# Side-chain replacements in a minibinder against a VOC domain-containing protein

The site on this VOC domain-containing protein posed a problem of mixed chemistry. Its strands and loops placed aliphatic and aromatic side chains beside charges and exposed backbone, so a binder had to cover nonpolar surface while accommodating polar groups that would otherwise bond to water. All structures and binding effects described here were computed, not measured.

Target sequence: MKLWNVGGKVADLDLEEAFLRAMGADVVGRQPVFVDGEEGELLFTQVGDTRVLVFEEVNYERALDHPLKNGWTHIVFEVDDFDATFERLSAAGGRVIQGPSVVDATFSKRKIAFFESPGGCIYEVFTELPRD

Starting 85-residue minibinder: GKITKEELIKNYPDAVDVFEHAASPDDMTPQNFAAILQMLEDIAKENGMDPKEFMRRFYKKKYESGLGILSADQIAEIINEVISE

Computed backbone of the complex, before any changes:
């Protein structure tokens, strides 16, 4: 199991970018995002070999039965066996908030899901699938 | 004139490839993310547009299309729509 990235939600992306730069993060750039018709931005950074993405709006917030506070909102893990992990997390009280689904990307094909834990933490889990 | 899919594939093969296969920034390497930004900045500057505003309009049209991934033809169509505004 590998830590893939860390995701966060913030109100002021300029202030967060400045703070991450002061920490020593490499800022790759920003991209406009649209969530339920609301315009915002994401900030893509790299901290060592870890991707740190920060959003003004997150796409899974509406699947929650509570408002999402600003802060580190989700962690992404690469897991060895998606189906076995999905079953274990569900049995441990995880609530599926997105997926399961297959995402076919340039350098990876992935089976993914987002969970909310009973403790209120959000996790994405994925397994890399074979490509041709 | 207009941007063609042939120009995008020739000049920005990595960016085109990312749009054709990646649905989310969470799935991108830093290099892939940078390649997309570089293509859009270059095209904005070539057309005398502010890169930030060009990107905003591009991603707005992508969002409105409902498409997660884009073919080279679709990328060119969206770019040309933004340029024409």
């Amino acid at each position: 199991m590998k830590l893939w990235n860390v995701g966060g939600k913030v109100a002021d992306l300029d202030l967060e970018e400045a703070f991450l730069r002061a920490m020593g993060a490499d800022v790759v750039g920003r991209q406009p995002v649209f969530v339920d018709g609301e315009e915002g931005e994401l900030l893509f950074t790299q901290v060592g070999d870890t991707r740190v993405l920060v959003f003004e709006e997150v796409n899974y917030e509406r699947a929650l039965d509570h408002p999402l506070k600003n802060g580190w909102t989700h962690i992404v893990f690469e897991v060895d066996d998606f189906d076995a992990t999905f079953e274990r997390l569900s049995a441990a009280g995880g609530r599926v908030i997105q997926g399961p689904s297959v995402v076919d990307a340039t350098f990876s094909k992935r089976k993914i899901a987002f969970f909310e834990s009973p403790g209120g933490c959000i996790y994405e889990v994925f397994t890399e699938l074979p490509r041709d | 004139g207009k941007i063609t899919k042939e120009e995008l594939i020739k000049n920005y093969p990595d960016a085109v490839d990312v749009f054709e296969h990646a649905a989310s920034p969470d799935d991108m390497t830093p290099q892939n993310f940078a390649a997309i930004l570089q293509m859009l900045e270059d095209i904005a500057k070539e057309n005398g547009m502010d890169p930030k505003e060009f990107m905003r309009r591009f991603y707005k049209k992508k969002y409105e299309s409902g498409l997660g991934i884009l073919s080279a033809d679709q990328i060119a169509e969206i770019i040309n729509e933004v340029i024409s505004e």

At the outset, helices 2, 3 and 4 of the binder met the target, as did the loop preceding helix 3. At each step, a script made replacements in the working design, meaning the best binder up to that point.

## 1. Phe33→Tyr + Tyr59→Glu

Phe33→Tyr + Tyr59→Glu was predicted to be affinity-reducing. Binder Phe33, in helix 3, had rested against target Val28, Gly29, Arg30, Gln31, Leu42 and Phe44. Binder Tyr59, in helix 4, had covered target Gln31 and Pro32 and hydrogen-bonded to the former. The variant could not be placed reliably, and neither replacement could be blamed alone.

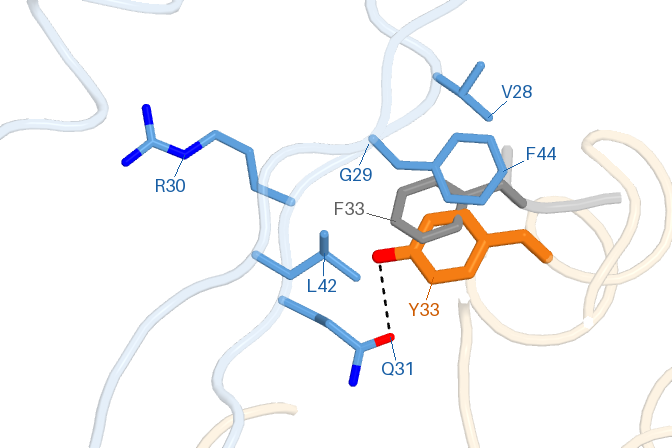
Phe33→Tyr is shown with the old side chain gray, the new one orange, and target residues including Leu42 and Phe44 blue. Dashes in these pictures mark polar contacts in a single prediction; the discussion ignores those that don't recur across predictions.

## 2. Pro25→Leu + Asp26→Gly

Pro25→Leu + Asp26→Gly was evaluated for its effect on binding, and the computed call was unfavorable. The binder loop lost the packing of Pro25 against target Leu42 and the hydrogen bonds of Asp26 to target Trp4 and Asn5. The binder shifted, gaining a salt bridge from its Lys52 to target Glu41. Removing proline and adding glycine may have loosened the loop.

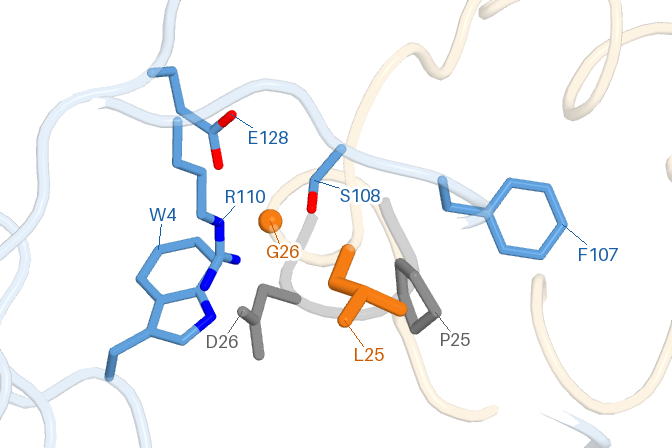
Pro25→Leu + Asp26→Gly is shown near target Trp4, Phe107 and Arg110, with the old binder superposed on the new pose.

## 3. Asp14→Pro + Asp17→Ser + Asn32→Asp

In predicted binding, the Asp14→Pro + Asp17→Ser + Asn32→Asp variant outperformed the working design, and it was carried forward. In binder helix 2, where the aspartates had made little contact, Ser17 and the Pro14 backbone hydrogen-bonded to target Thr106. Binder Asp32, in helix 3, lay against target Phe107 as asparagine had. A closer fit to this target loop may have helped, although no replacement was isolated.

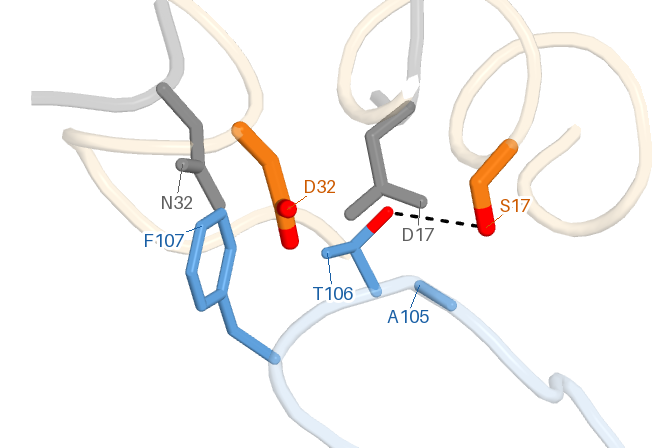
Asn32→Asp and Asp17→Ser are shown with target Ala105, Thr106 and Phe107.

## 4. Met55→Thr + Ile69→Ser

The Met55→Thr + Ile69→Ser variant was predicted to bind more tightly than the working design and succeeded it. Binder Thr55, in helix 4, kept methionine's contact with target Pro32, while loop position 69 had no lasting contact before or after. Binder Pro14 gained packing against target Phe107 but lost its hydrogen bond to Thr106. These contacts did not clearly explain the gain.

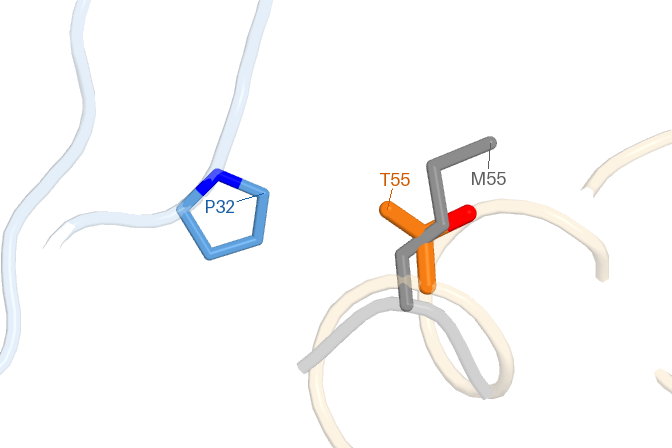
Met55→Thr is shown beside target Pro32.

## 5. Phe33→Tyr

The computed annotation for Phe33→Tyr alone was strongly affinity-reducing. Tyrosine hydrogen-bonded to the backbone of target Arg30 but gave up packing against target Arg30, Gln31 and Leu42. Binder Leu37 also left target Gly29, and binder Tyr59 lost its bond to target Gln31. Satisfying the hydroxyl probably pulled the ring out of a close fit.

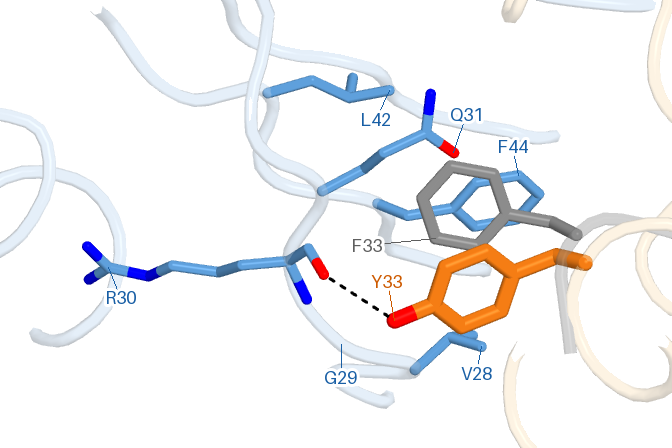
Phe33→Tyr is shown among target Val28, Gly29, Arg30 and Phe44.

## 6. Pro14→His + Asp27→Trp + Met28→Trp

When Pro14→His + Asp27→Trp + Met28→Trp was evaluated for binding, the prediction was strongly unfavorable. Binder His14 lost proline's contacts with target Thr106 and Phe107. In the binder loop, Trp27 reached target Ile112 and bonded to Arg110 and Glu124, and Trp28 met target Gln31. However, binder Asp26 lost its side-chain bond to target Asn5 and its packing against His74, suggesting that the bulky rings displaced the loop.

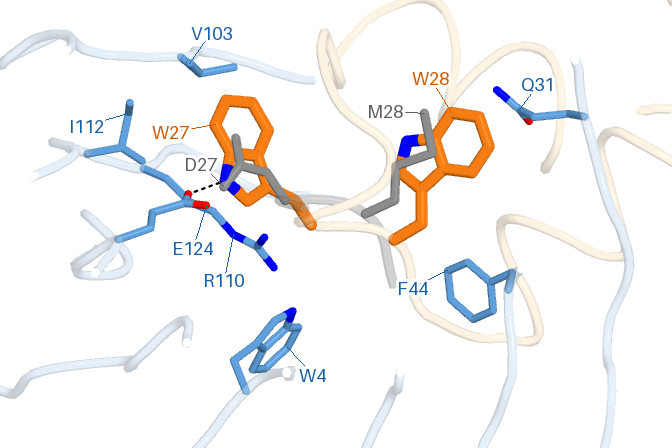
Asp27→Trp and Met28→Trp are shown with target Gln31, Arg110, Ile112 and Glu124.

## 7. Lys52→Thr + Lys60→Phe

The Lys52→Thr + Lys60→Phe variant underperformed the working design in modelled binding. In binder helix 4, position 52 lost a glancing contact with target Glu41, while Phe60 lay against target Phe34 as lysine had. Removing positive charge near an acidic stretch of the target may have been the cost.

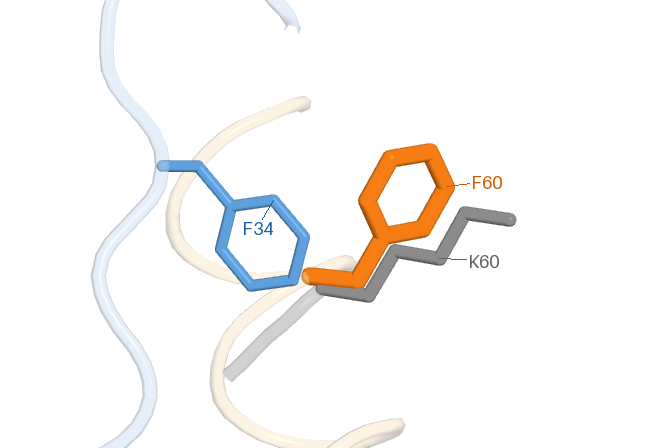
Lys60→Phe is shown beside target Phe34.

## 8. Pro30→Leu

The modelled complex with the Pro30→Leu variant was less tight than that with the working design. Binder Pro30, in helix 3, had sat against target Phe44 and Arg51, whereas leucine met target Val28. Binder Phe33 and Leu37 lost contact with target Leu42 and Gly29, respectively, suggesting that the compact proline helped seat the helix.

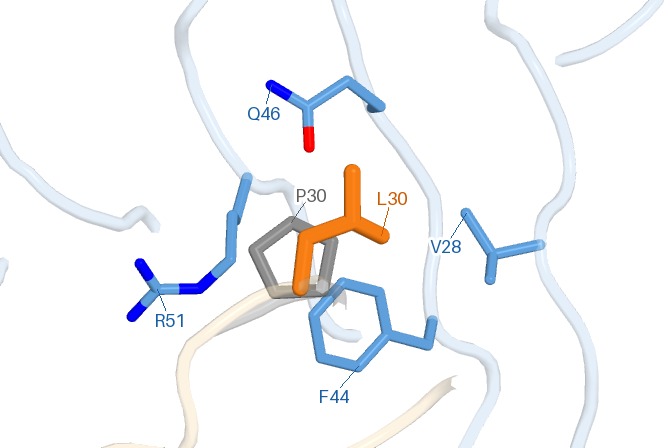
Pro30→Leu is shown with target Val28, Phe44, Gln46 and Arg51.

## 9. Asp26→Pro

Asp26→Pro was predicted to be strongly affinity-reducing. The binder's aspartate side chain had hydrogen-bonded to target Asn5 and His74 and nestled against His74 and Phe114. Proline kept the backbone bond to target Asn5 and touched Leu53, but its ring could not accept hydrogen bonds, which probably contributed to the loss.

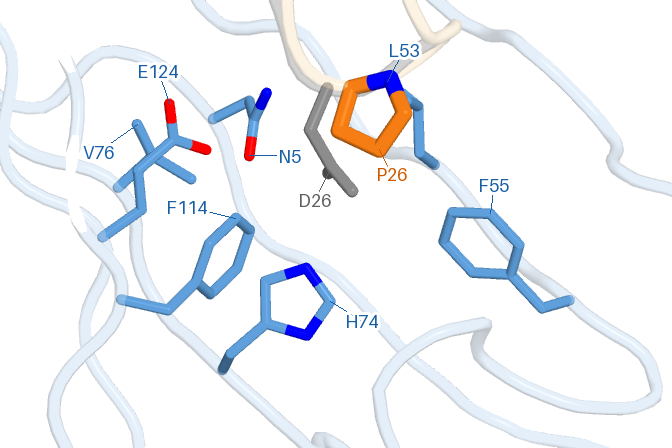
Asp26→Pro is shown with target Asn5, Leu53, His74 and Phe114.

## 10. Pro14→Glu + Tyr63→Asp

Pro14→Glu + Tyr63→Asp was assessed for binding, and the computed call was strongly unfavorable. Binder Tyr63, in helix 4, had covered target Phe34 and Gly37 and bonded to the Gly37 backbone; the shorter aspartate retained only Phe34. Binder Glu14 engaged target Thr106 but not Phe107. Both losses could have mattered, as could the added negative charge.

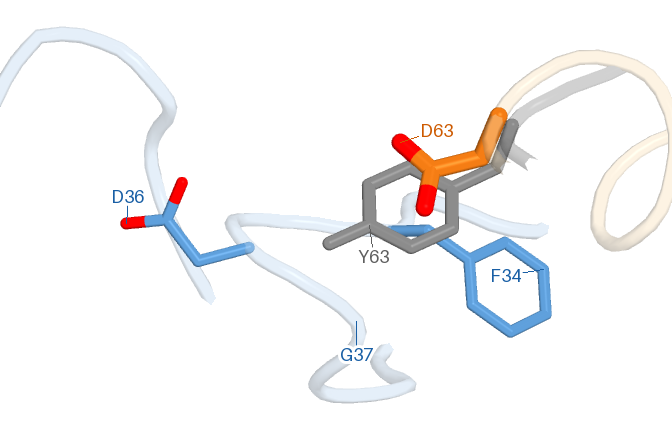
Tyr63→Asp is shown with target Phe34, Asp36 and Gly37.

## 11. Phe33→Trp

Predicted binding of the Phe33→Trp variant fell far below that of the working design. Tryptophan kept target Leu42 and Phe44 but lost the strand from Gly29 to Gln31. As with tyrosine, the packing of binder Leu37 and the hydrogen bond of binder Tyr59 disappeared. The indole was presumably too large for this space.

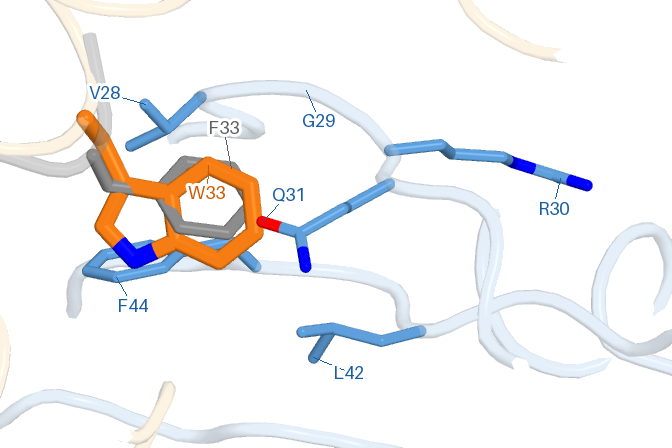
Phe33→Trp is shown with target Gly29, Gln31, Leu42 and Phe44.

## 12. Asp26→Glu + Lys52→Arg

The Asp26→Glu + Lys52→Arg variant was expected to bind less tightly than the working design. Binder Glu26 lay against target Leu53 and Phe55, forfeiting the bonds to Asn5 and His74. Binder Arg52 formed a salt bridge with target Glu41 but approached the like-charged target Arg30. Both replacements conserved charge, so side-chain geometry was the likelier cause.

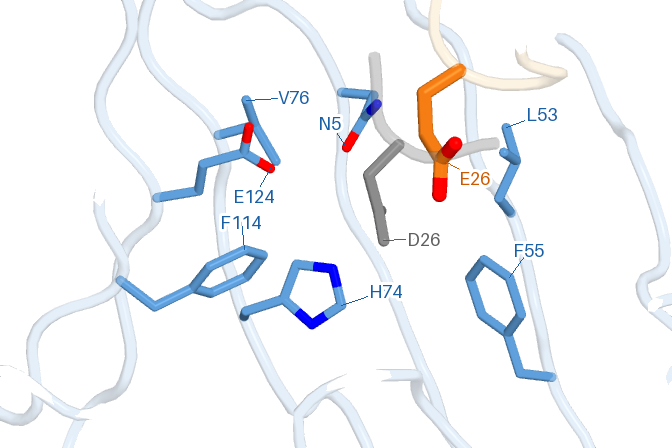
Asp26→Glu is shown with target Asn5, Leu53, Phe55 and His74.

## 13. Phe33→Lys

The predicted annotation for Phe33→Lys was strongly affinity-reducing. No dependable binding arrangement emerged, so the new contacts were unknown. A flexible, charged side chain was probably a poor substitute for a flat ring against target Leu42 and Phe44, particularly with target Arg30 nearby.

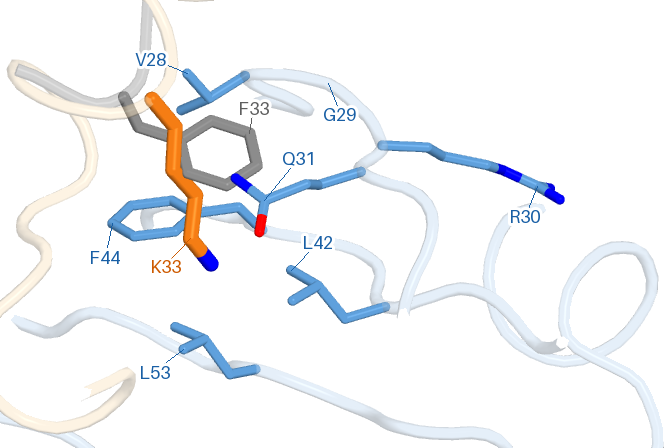
Phe33→Lys is overlaid on the earlier design's pose, near target Arg30, Leu42 and Phe44.

## 14. Pro25→Val + Asp27→Tyr

Evaluation of Pro25→Val + Asp27→Tyr gave a strongly unfavorable binding prediction. Binder Val25 added contacts with target Leu53 and Phe55, and binder Tyr27 spread over target Arg110, Ile112, Glu124 and Phe126. Meanwhile, binder Pro14 left target Thr106 and Phe107, and binder His21 lost its bond to the backbone of target Asp104. The loop's gains apparently came at the expense of helix 2.

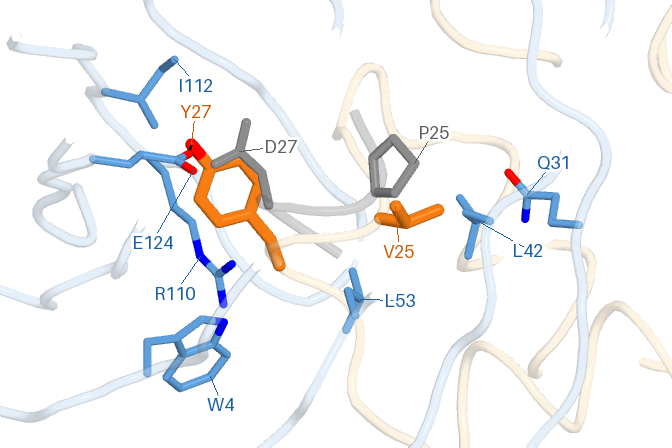
Pro25→Val + Asp27→Tyr is shown with target Leu42, Leu53, Arg110 and Glu124.

## 15. Pro30→Tyr

In computed binding, the Pro30→Tyr variant underperformed the working design. Tyrosine only grazed target Phe44 and Gln46, where proline had fitted against Phe44 and Arg51. Binder Leu37 again parted from target Gly29, consistent with a larger residue at position 30 unsettling helix 3.

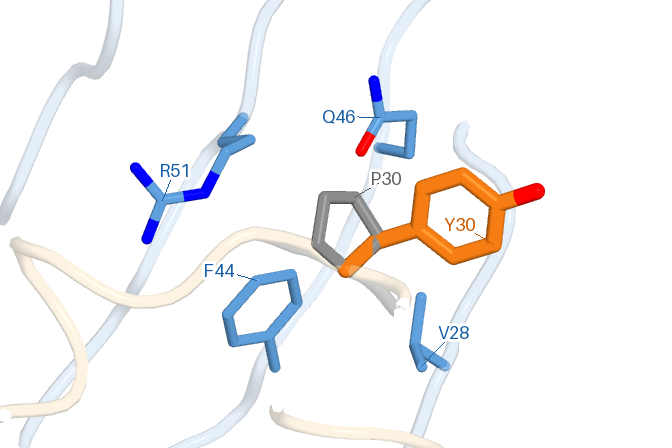
Pro30→Tyr is shown with target Phe44, Gln46 and Arg51.

## 16. Ala23→Phe + Phe33→Tyr

The Ala23→Phe + Phe33→Tyr variant was predicted to bind far less tightly than the working design. Binder loop position 23 merely brushed target Val103 with either side chain. Binder Tyr33 again bonded to the backbone of target Arg30, this time losing both Leu42 and Phe44. Given step 5, tyrosine probably accounted for much of the decline.

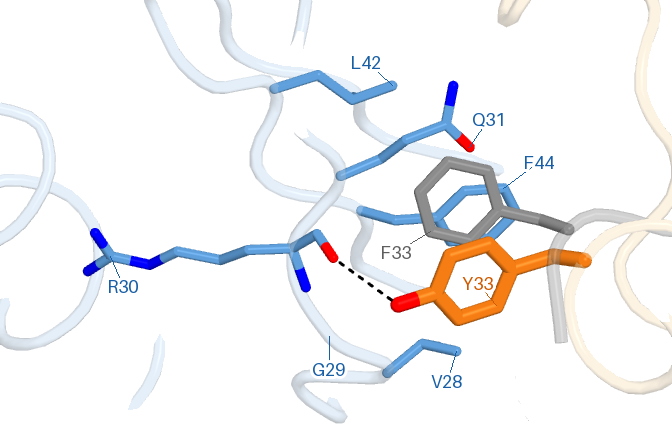
Phe33→Tyr is shown with target Arg30, Leu42 and Phe44.

## 17. Asp26→His

Asp26→His was computed to be affinity-reducing. Histidine preserved much of the aspartate's arrangement, including the hydrogen bond to target His74, and added packing against target Phe55. It lacked the side-chain bond to target Asn5, as had glycine, proline and glutamate, suggesting that this bond mattered.

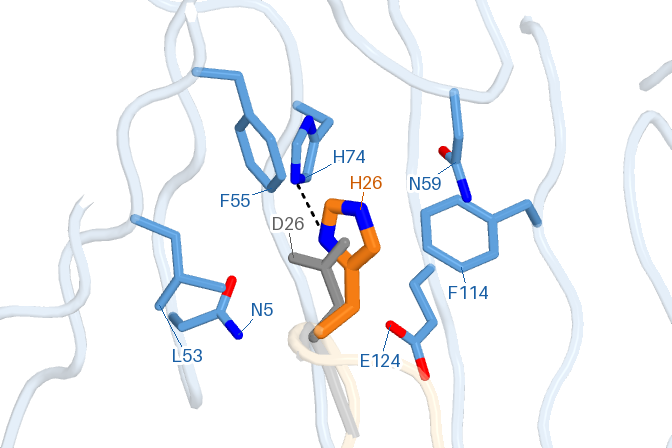
Asp26→His is shown with target Asn5, Phe55, His74 and Phe114.

## 18. Ile36→Lys

Ile36→Lys was evaluated for its effect on binding, and the predicted call was favorable, so it entered the working design. Isoleucine, in binder helix 3, had made no persistent target contact. Lysine hydrogen-bonded to target Gln31, while binder Tyr59 gave up its own bond to that residue. The long, flexible donor may have suited the amide better.

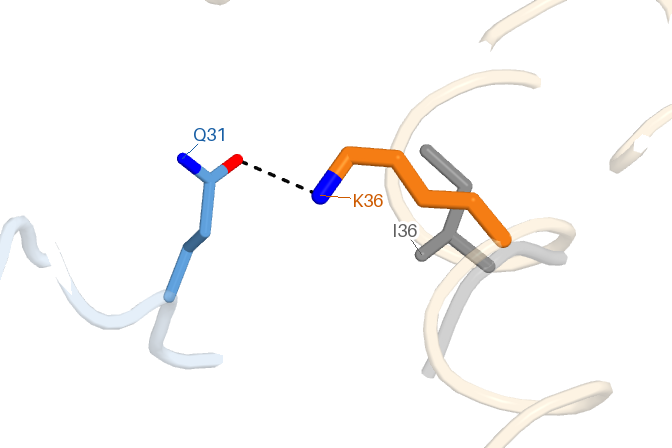
Ile36→Lys is shown beside target Gln31.

## 19. Pro14→Asp + Ser17→Asp + Asp32→Glu

The Pro14→Asp + Ser17→Asp + Asp32→Glu variant underperformed the working design in predicted binding. Binder Asp17 hydrogen-bonded to target Thr106, and binder Glu32 exchanged a bond to the backbone of target Phe107 for a salt bridge with Arg110. Binder Asp14, however, only skimmed target Thr106 and Phe107. The new polar contacts may not have repaid the lost packing and the cost of desolvating carboxylates.

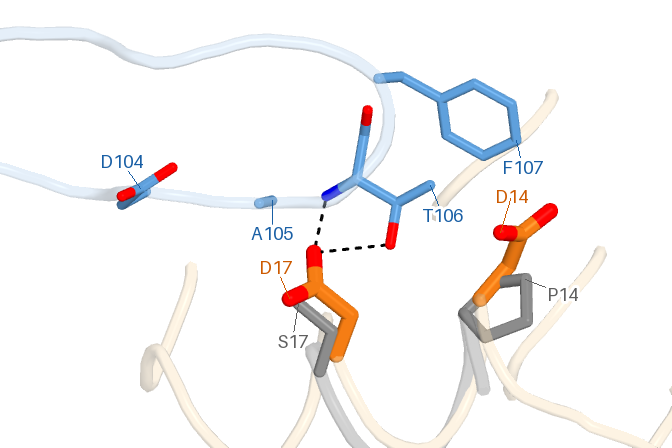
Ser17→Asp and Pro14→Asp are shown with target Ala105, Thr106 and Phe107.

## The final design and the target's preferences

The best design was that of step 18, carrying Asp14→Pro + Asp17→Ser + Asn32→Asp + Ile36→Lys + Met55→Thr + Ile69→Ser. It was predicted to bind far better than the starting design, and its interface was modelled with confidence.

Final sequence: GKITKEELIKNYPPAVSVFEHAASPDDMTPQDFAAKLQMLEDIAKENGMDPKEFTRRFYKKKYESGLGSLSADQIAEIINEVISE

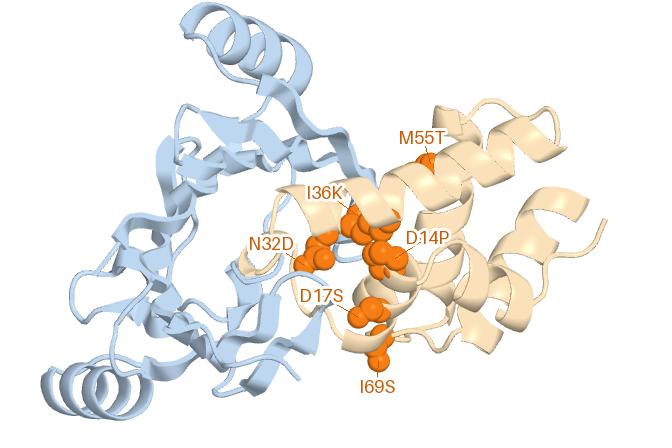
The final complex is shown with the target pale blue, the binder pale orange, and side chains differing from the start as orange spheres.

The predictions favored an interface built around binder Phe33 and Asp26. Position 33 called for an unsubstituted phenyl ring between the target's Gly29–Gln31 strand and its Leu42 and Phe44. Position 26 called for a short carboxylate able to bond to both target Asn5 and His74. In binder helix 3, a compact Pro30 suited target Phe44 and Arg51, and Lys36 supplied a donor to target Gln31.

Support for other positions came only from combined replacements. These favored binder Pro14, Ser17 and Asp32 around target Thr106 and Phe107, and the tyrosines at binder positions 59 and 63 along target Pro32, Phe34 and Gly37.

The predictions disfavored a hydroxyl, a larger ring or a positive charge at binder position 33, larger residues at 30, and every tested departure from aspartate at 26. Variants with bulky aromatics at 27 also fared poorly despite their new contacts, suggesting that local packing was not worth adding when it disturbed the fit elsewhere.